How does a small protein grip a surface where greasy side chains lie among charges of both signs? It has to cover the nonpolar patches without leaving charged groups cut off from both water and a partner. That is the problem posed by this site on a bacterial polymerase nucleotidyl transferase domain-containing protein.

Target sequence: MIGKRRTSSKAPVARWYRGADIPMRLIRRFARQVAERFHPDKIVLFGSYAYGTPHADSDVDILVIMPARNQLDQAVKIELACDPPFPLDIIVRTPHNMEWQLAEGASFLTEIMTKAKVLYEKKHSGVGTQSRKRLPARRRHRPEKRTIS

The starting binder, a 93-residue minibinder: MLVFLYRDGRFLRVDPEAVGPLEHPEEGATFPYDGEEYTVTRVREKRDPETRRPYTHVEATRPDGRRAVFLVAPDEDAPPPNFQRLLRFDLDR

The two are predicted to dock like this:
Amino acid sequence: MIGKRRTSSKAPVARWYRGADIPMRLIRRFARQVAERFHPDKIVLFGSYAYGTPHADSDVDILVIMPARNQLDQAVKIELACDPPFPLDIIVRTPHNMEWQLAEGASFLTEIMTKAKVLYEKKHSGVGTQSRKRLPARRRHRPEKRTIS
Amino acid sequence: MLVFLYRDGRFLRVDPEAVGPLEHPEEGATFPYDGEEYTVTRVREKRDPETRRPYTHVEATRPDGRRAVFLVAPDEDAPPPNFQRLLRFDLDR
């Protein structure tokens, strides 16, 4: 007989996690997998899992800062490659885009960077780059305004 | 409806009329596209975290097991910003 159940095979699988039950160790493991495969500059956790109260329908909200030609393209690549066992909401921003939007006062990204938990941050690994470091200025360097037009 | 397909490492613009079943995607359903029969493996309703505009992330497998993603915005006049960026990328490269 046909009808060998599509419904019963879709019962909750023990390895899939729902929004209120996602252990931080799995979130950190996901970040480690992303770091190993994609070598981002930074990965941060935002939203209810970073500074709120997650509930059953919550996603794990992740911002990945890395070079990319297309930010949505990169986000899809990461999700497909790492395939986390929990609901994920991932956004990608390039370092240049982050700098620009924060300087323009983008409230969404400012809130994230103010409240987020850092899951991963790349340390520079170039030994010779230390010799090019400038001394800190005695006065604050104002961010360059975007006069691009 | 505005539809993009992520397949083989790149985005393709999709004619919405070619993927009518993606108006109401269901896990386990199959549909033809571009000479292949896709099987929907996961459907996630999402919202752009900045604008809150809705879109659907549809994961599917091709007959040979390779994975693809259809991104579907229901309102083509007000899609999430990432969809608007994809439209510009296709034109500007």

All structures and changes in binding described here are computed predictions, and none is confirmed by measurement. Each variant is made from the running best and compared with it. Mutations always refer to the binder.

## Variant 1

The binder's loop residue Glu50 rests on target Phe108, and its helix residue Asn82 on target Leu72. What does E50G + N82V do?

The pair is predicted to be neutral, so the starting design remains the running best. Val82 still meets target Leu72, while Gly50 makes no steady contact. The glutamate's contact may be dispensable, although valine could be compensating.

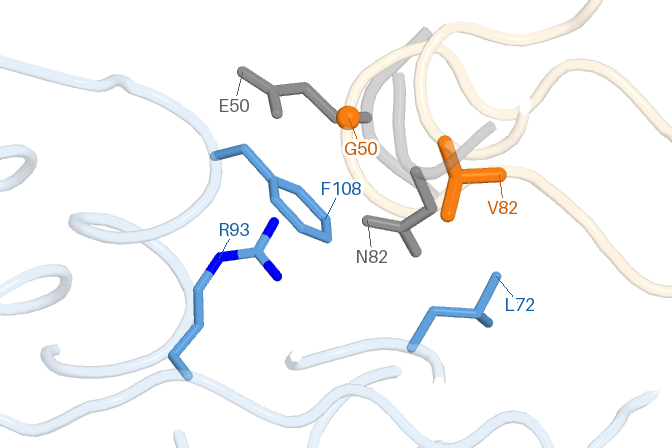
N82V and E50G near target Leu72, Arg93 and Phe108, with old side chains gray, new ones orange and target residues blue. In every panel, a dashed line is a polar contact in that particular model; the description keeps to bonds found in a majority of the models.

## Variant 2

In the binder's strands, Ala29 has no steady target contact, whereas Lys46 forms a salt bridge with target Glu79 and a hydrogen bond to the backbone of target Leu88. How does A29L + K46H fare?

Predicted binding is much weaker, and no reliable pose emerges. Histidine is shorter than lysine and mostly uncharged, so it probably cannot replace those bonds. Leu29 might also disturb the binder's fold.

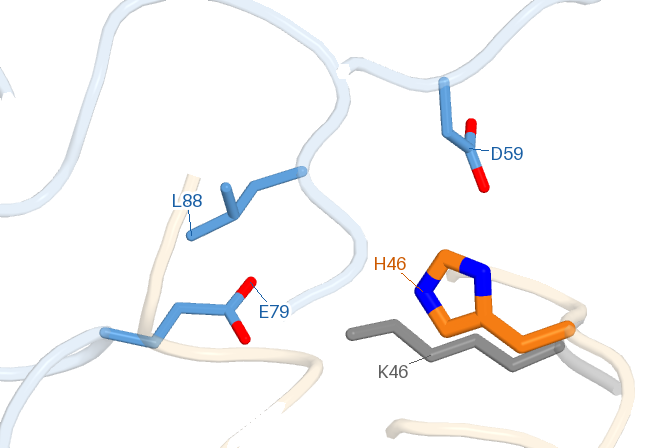
K46H overlaid on the earlier pose, with target Asp59, Glu79 and Leu88.

## Variant 3

R42Y + E50Q alters two binder residues that touch aromatic rings: strand residue Arg42 lies against target Trp16, and Glu50 against target Phe108. What follows?

This variant is a far poorer predicted binder, with no dependable placement. A stiff tyrosine may fit tryptophan less well than a flexible arginine does, but the effect of Gln50 cannot be separated out.

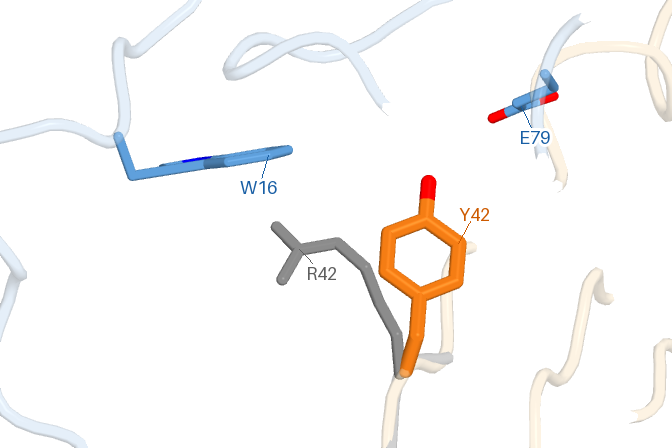
R42Y superimposed on the earlier pose, beside target Trp16 and Glu79.

## Variant 4

The binder's His24 sits in a loop without steady target contact, and its Arg42 touches target Trp16. What is expected of H24D + R42Q?

Predicted binding is essentially unchanged. Asp24 stays clear of the target, and Gln42 keeps the tryptophan contact. A flexible, neutral side chain seems sufficient here.

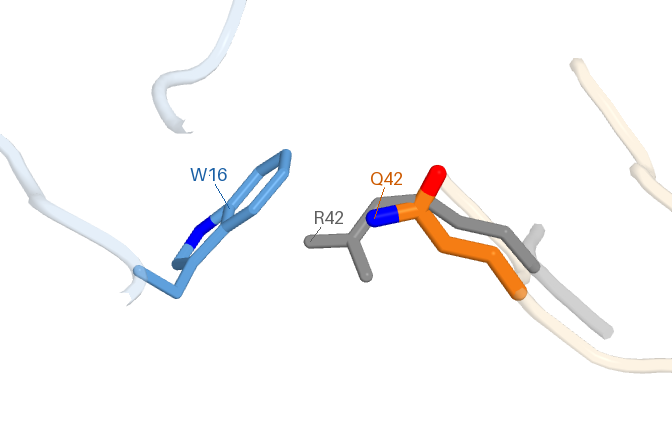
R42Q beside target Trp16.

## Variant 5

The binder's Arg42 and Arg44 share a strand and both touch target Trp16, with Arg44 also pairing with target Glu79. What comes of R42E + R44I?

The mutations are predicted to be strongly deleterious, and the model cannot settle on a pose. Isoleucine cannot form the salt bridge, and Glu42 adds negative charge to a strand facing an acidic residue. Either could contribute.

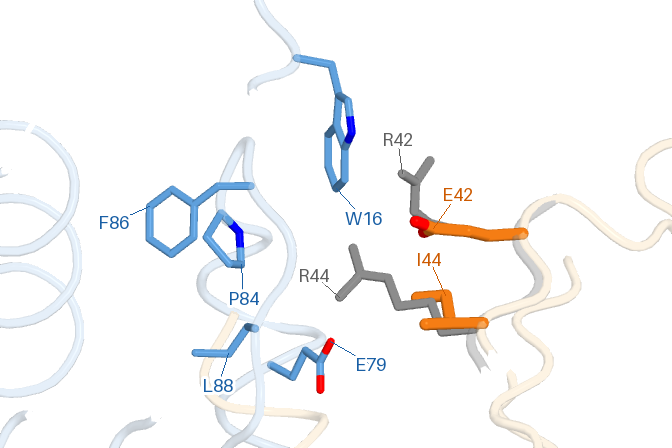
R42E and R44I laid over the earlier pose, with target Trp16, Glu79 and Leu88.

## Variant 6

R42E + R44T replaces the same arginines, which contact target Trp16 and Glu79, this time with a small polar residue at 44. Does that matter?

The variant is predicted to bind far more weakly than the running best, again without a trustworthy pose. Threonine, like isoleucine, lacks arginine's reach and charge, though the shared R42E could explain both results.

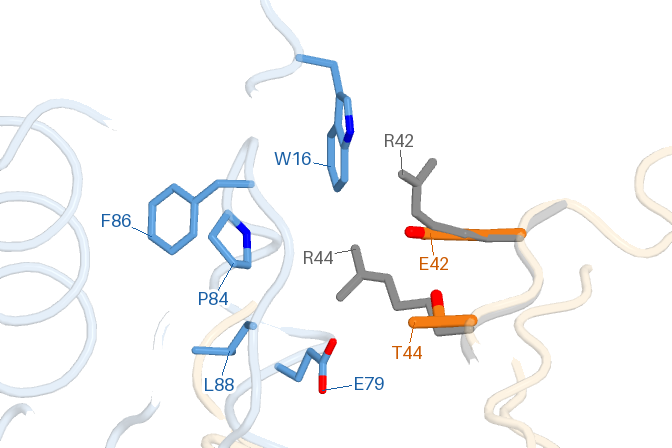
R42E and R44T overlaid on the earlier pose, with target Trp16, Glu79 and Leu88.

## Variant 7

Of two binder loop glutamates, Glu27 has no steady contact and Glu50 touches target Phe108. What happens when E27K + E50R reverses both charges?

The change is predicted to weaken binding greatly, leaving the pose uncertain. The target is rich in basic residues, so added positive charge may be repelled, but the contacts do not show which mutation matters.

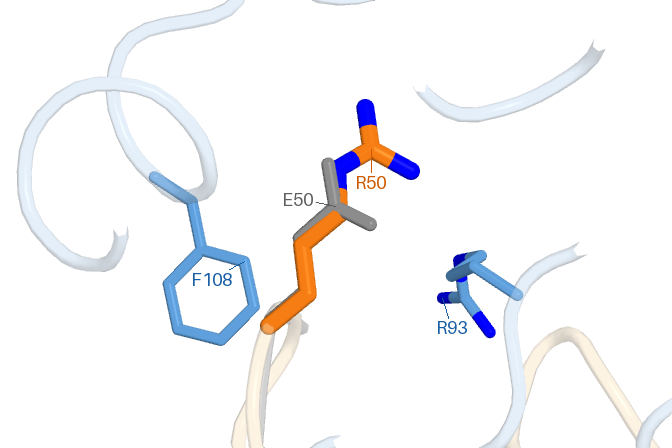
E50R with target Arg93 and Phe108.

## Variant 8

The binder's Arg42 lies on target Trp16, and its strand residue His57 only grazes target Glu79. How does R42E + H57L compare?

It is a much poorer predicted binder, and its placement is unreliable. Arg44 is retained this time, which casts more suspicion on Glu42, although leucine near target Glu79 could carry its own cost.

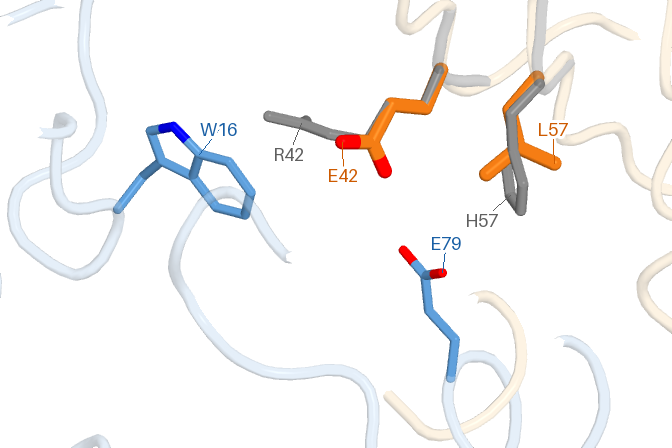
R42E and H57L superimposed on the earlier pose, near target Trp16 and Glu79.

## Variant 9

E27D + L71V shortens the binder's Glu27, which has no steady contact, and its strand residue Leu71, which touches target Leu72. What is the effect?

The pair is predicted to be neutral and is not carried forward. Neither new residue contacts the target steadily, suggesting that the leucine-to-leucine contact contributes little.

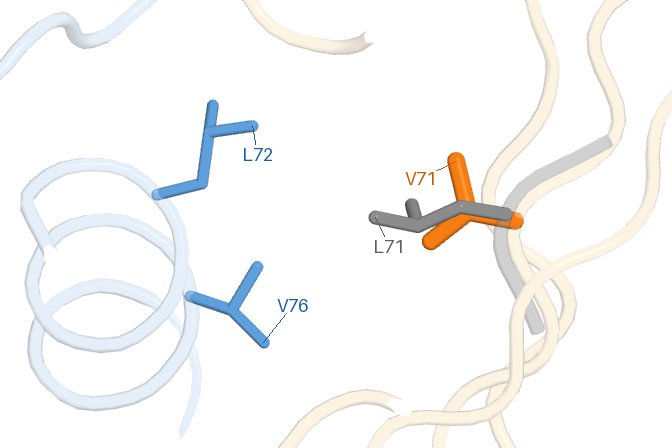
L71V near target Leu72 and Val76.

## Variant 10

Binder Arg44 engages target Trp16 and Glu79, while binder Arg85, in the helix, just brushes target Gln71. Where does R44E + R85G lead?

Predicted binding is weaker, with no well-defined pose. Glu44 would repel the target glutamate that arginine attracts, and glycine may loosen the helix.

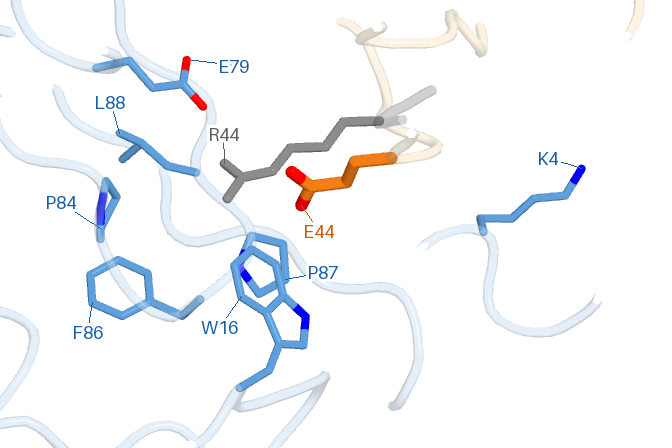
R44E with target residues including Trp16, Glu79 and Leu88.

## Variant 11

In the binder's helix, Asn82 touches target Leu72 and Phe83 has no steady contact. What does N82E + F83I do?

It is predicted to strengthen binding greatly and becomes the running best. Glu82 keeps the Leu72 contact and forms a salt bridge with target Arg93, while Ile83 lightly touches target Leu72. Binder Arg44 also gains a hydrogen bond to the backbone of target Leu88. The new charge pair, which Val82 could not offer, is a plausible cause, but neither mutation is tested alone.

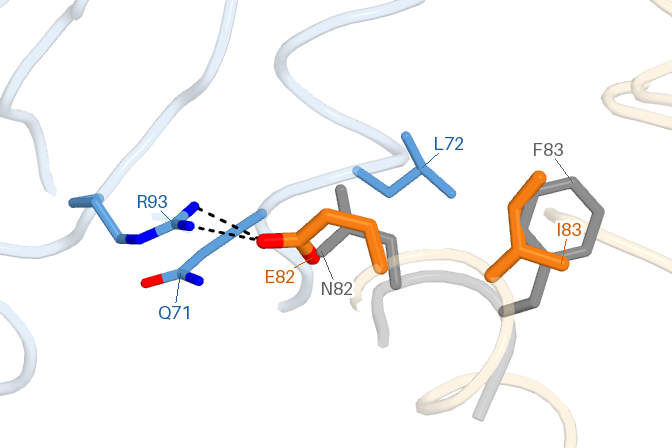
N82E and F83I with target Gln71, Leu72 and Arg93.

## Variant 12

The binder's Ile83 and Phe89 now make only glancing contacts, with target Leu72 and Asn70 respectively. What results from I83S + F89M?

The variant is predicted to bind much more weakly, and no convincing pose is found. Such slight contacts hardly explain this. These hydrophobic residues may instead help hold the binder's helix in place.

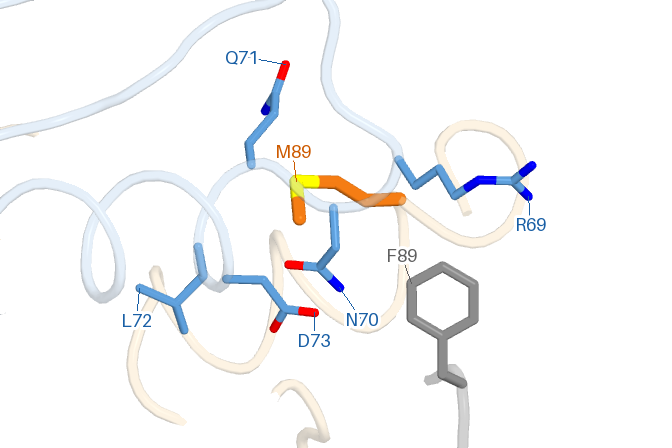
F89M laid over the earlier pose, beside target Arg69 through Asp73.

## Variant 13

On the binder's strands, Phe11 covers target Leu72, Asp73 and Val76, and Val69 meets target Val76 and Leu80. How does F11L + V69L fare?

It is predicted to be strongly deleterious, with the pose left in doubt. Both replacements are hydrophobic, so shape is the likely issue: Leu11 offers less surface than a ring, and Leu69 may crowd the target helix.

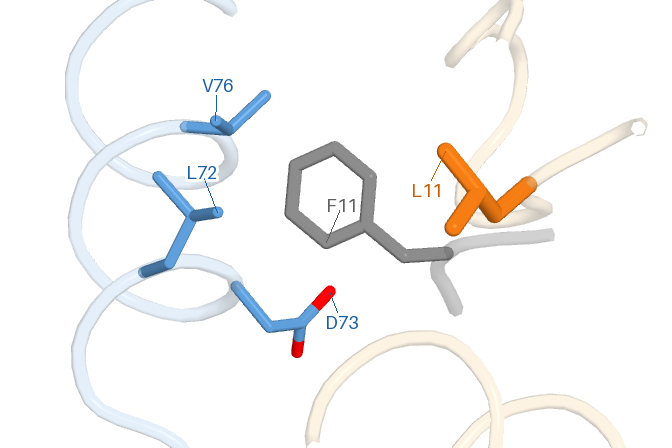
F11L with target Leu72, Asp73 and Val76.

## Variant 14

Binder Tyr6 lies against target Asp73, Val76 and Leu80, while binder Ala73, on another strand, has no steady contact. What is expected of Y6F + A73V?

This is a better predicted binder and takes over as the running best. Phe6 keeps those contacts and also touches target Lys77, though binder Pro49 loses touch with target Ile91. Removing the hydroxyl may make the ring easier to bury. Val73 has no steady target contact but could stabilize its strand, so the credit remains unassigned.

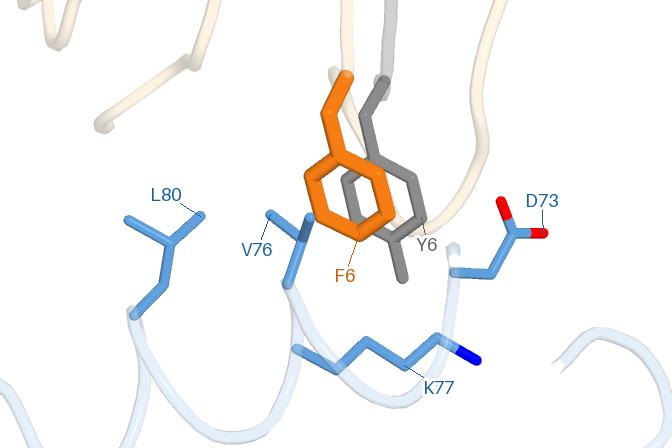
Y6F against target Asp73, Val76, Lys77 and Leu80.

## Variant 15

The binder's strand residue Arg13 has no steady contact, and its loop residue Pro49 rests on target Phe46 and Phe108. What does R13V + P49H change?

Predicted binding stays about level, and the pair is not kept. Val13 remains out of contact. His49 touches both rings and hydrogen-bonds to target Asp89, a gain perhaps offset by the loss of proline's rigidity and the cost of shedding water.

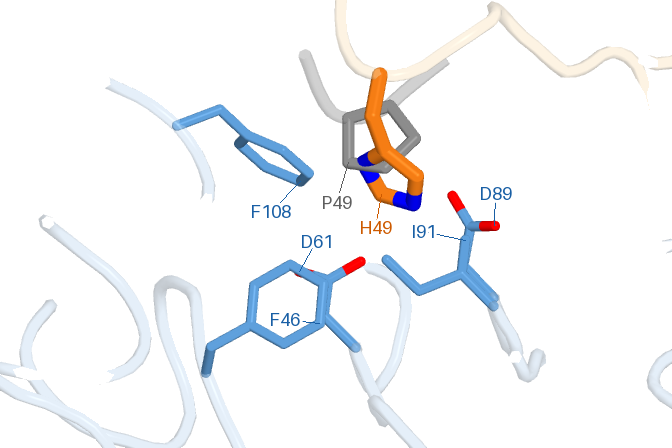
P49H with target residues including Phe46, Asp89 and Phe108.

## Variant 16

F11L + G28A changes binder Phe11, which spans target Leu72, Asp73 and Val76, and binder Gly28, a strand residue with no steady contact. What follows?

The variant is predicted to bind more weakly. Leu11 no longer reaches target Val76, and Ala28 makes no steady contact. Binder Leu71 picks up target Leu72, but binder Arg44 loses its bonds to target Glu79 and Leu88. Both F11L variants thus suggest that the ring helps seat the binder, though neither isolates it.

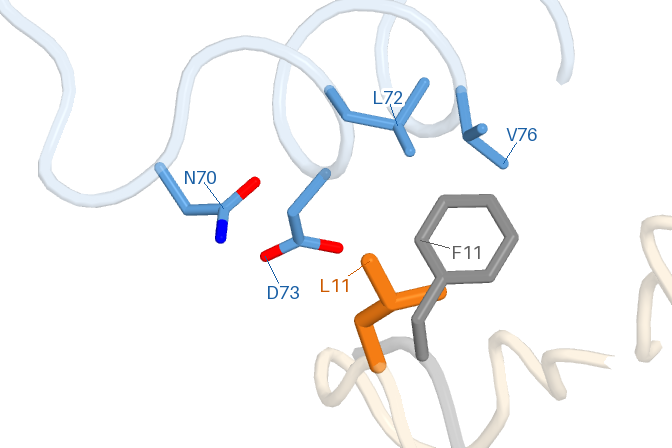
F11L near target Asn70, Leu72, Asp73 and Val76.

## Variant 17

Binder Arg42 touches target Trp16, and the binder's helix residue Leu86 touches target Leu72. How does R42E + L86W compare?

Predicted binding is far weaker, even though binder Glu59 no longer sits near the like charge of target Asp83. Trp86 still meets target Leu72, but Glu42 leaves the tryptophan and only skims target Arg5 and Thr7. Glutamate probably suits that electron-rich ring poorly, though the bulk of Trp86 may also count.

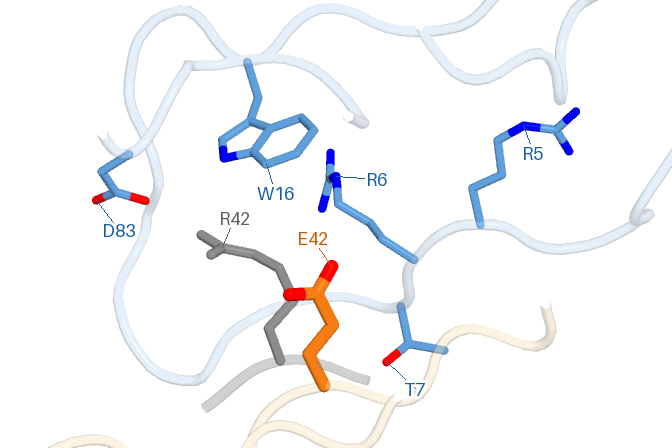
R42E with target Arg5, Arg6, Thr7, Trp16 and Asp83.

## What this target wants

The best design overall is variant 14, which carries Y6F + A73V + N82E + F83I. It is predicted to bind far more tightly than the starting design, and its interface is modelled with confidence.

Its sequence: MLVFLFRDGRFLRVDPEAVGPLEHPEEGATFPYDGEEYTVTRVREKRDPETRRPYTHVEATRPDGRRAVFLVVPDEDAPPPEIQRLLRFDLDR

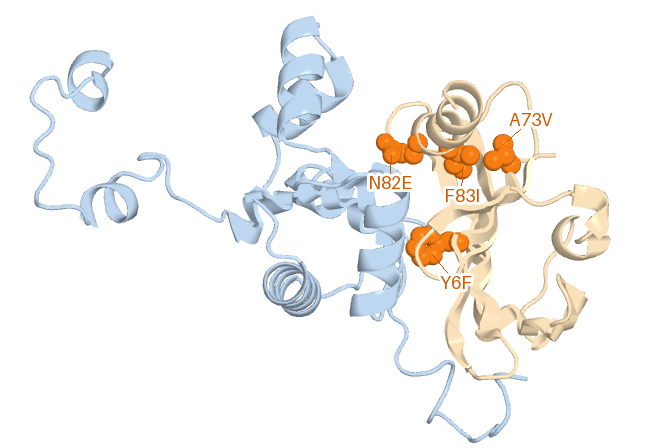
The whole final complex, with the target pale blue, the binder pale orange and side chains that differ from the start as orange spheres.

The predictions favor hydrophobic cover for the target helix bearing Leu72, Val76 and Leu80, supplied by phenylalanines at binder positions 6 and 11, a compact Val69 and Leu86. Binder Pro49, or histidine, suits target Phe46 and Phe108.

Around this patch they favor matched charges. Binder Glu82 pairs with target Arg93, binder Arg44 with target Glu79, and binder Arg67, which is never varied, with target Asp83. The binder's long, basic Arg44 and Lys46 also reach the backbone of target Leu88, while arginine or glutamine at binder position 42 suits target Trp16.

Because every mutation comes with a partner, the cautions are inferences. On the binder, the predictions argue against glutamate at 42, losing the basic side chains at 44 and 46, shrinking Phe11, adding positive charge at 27 and 50 together, and giving up the Ile83 and Phe89 pair.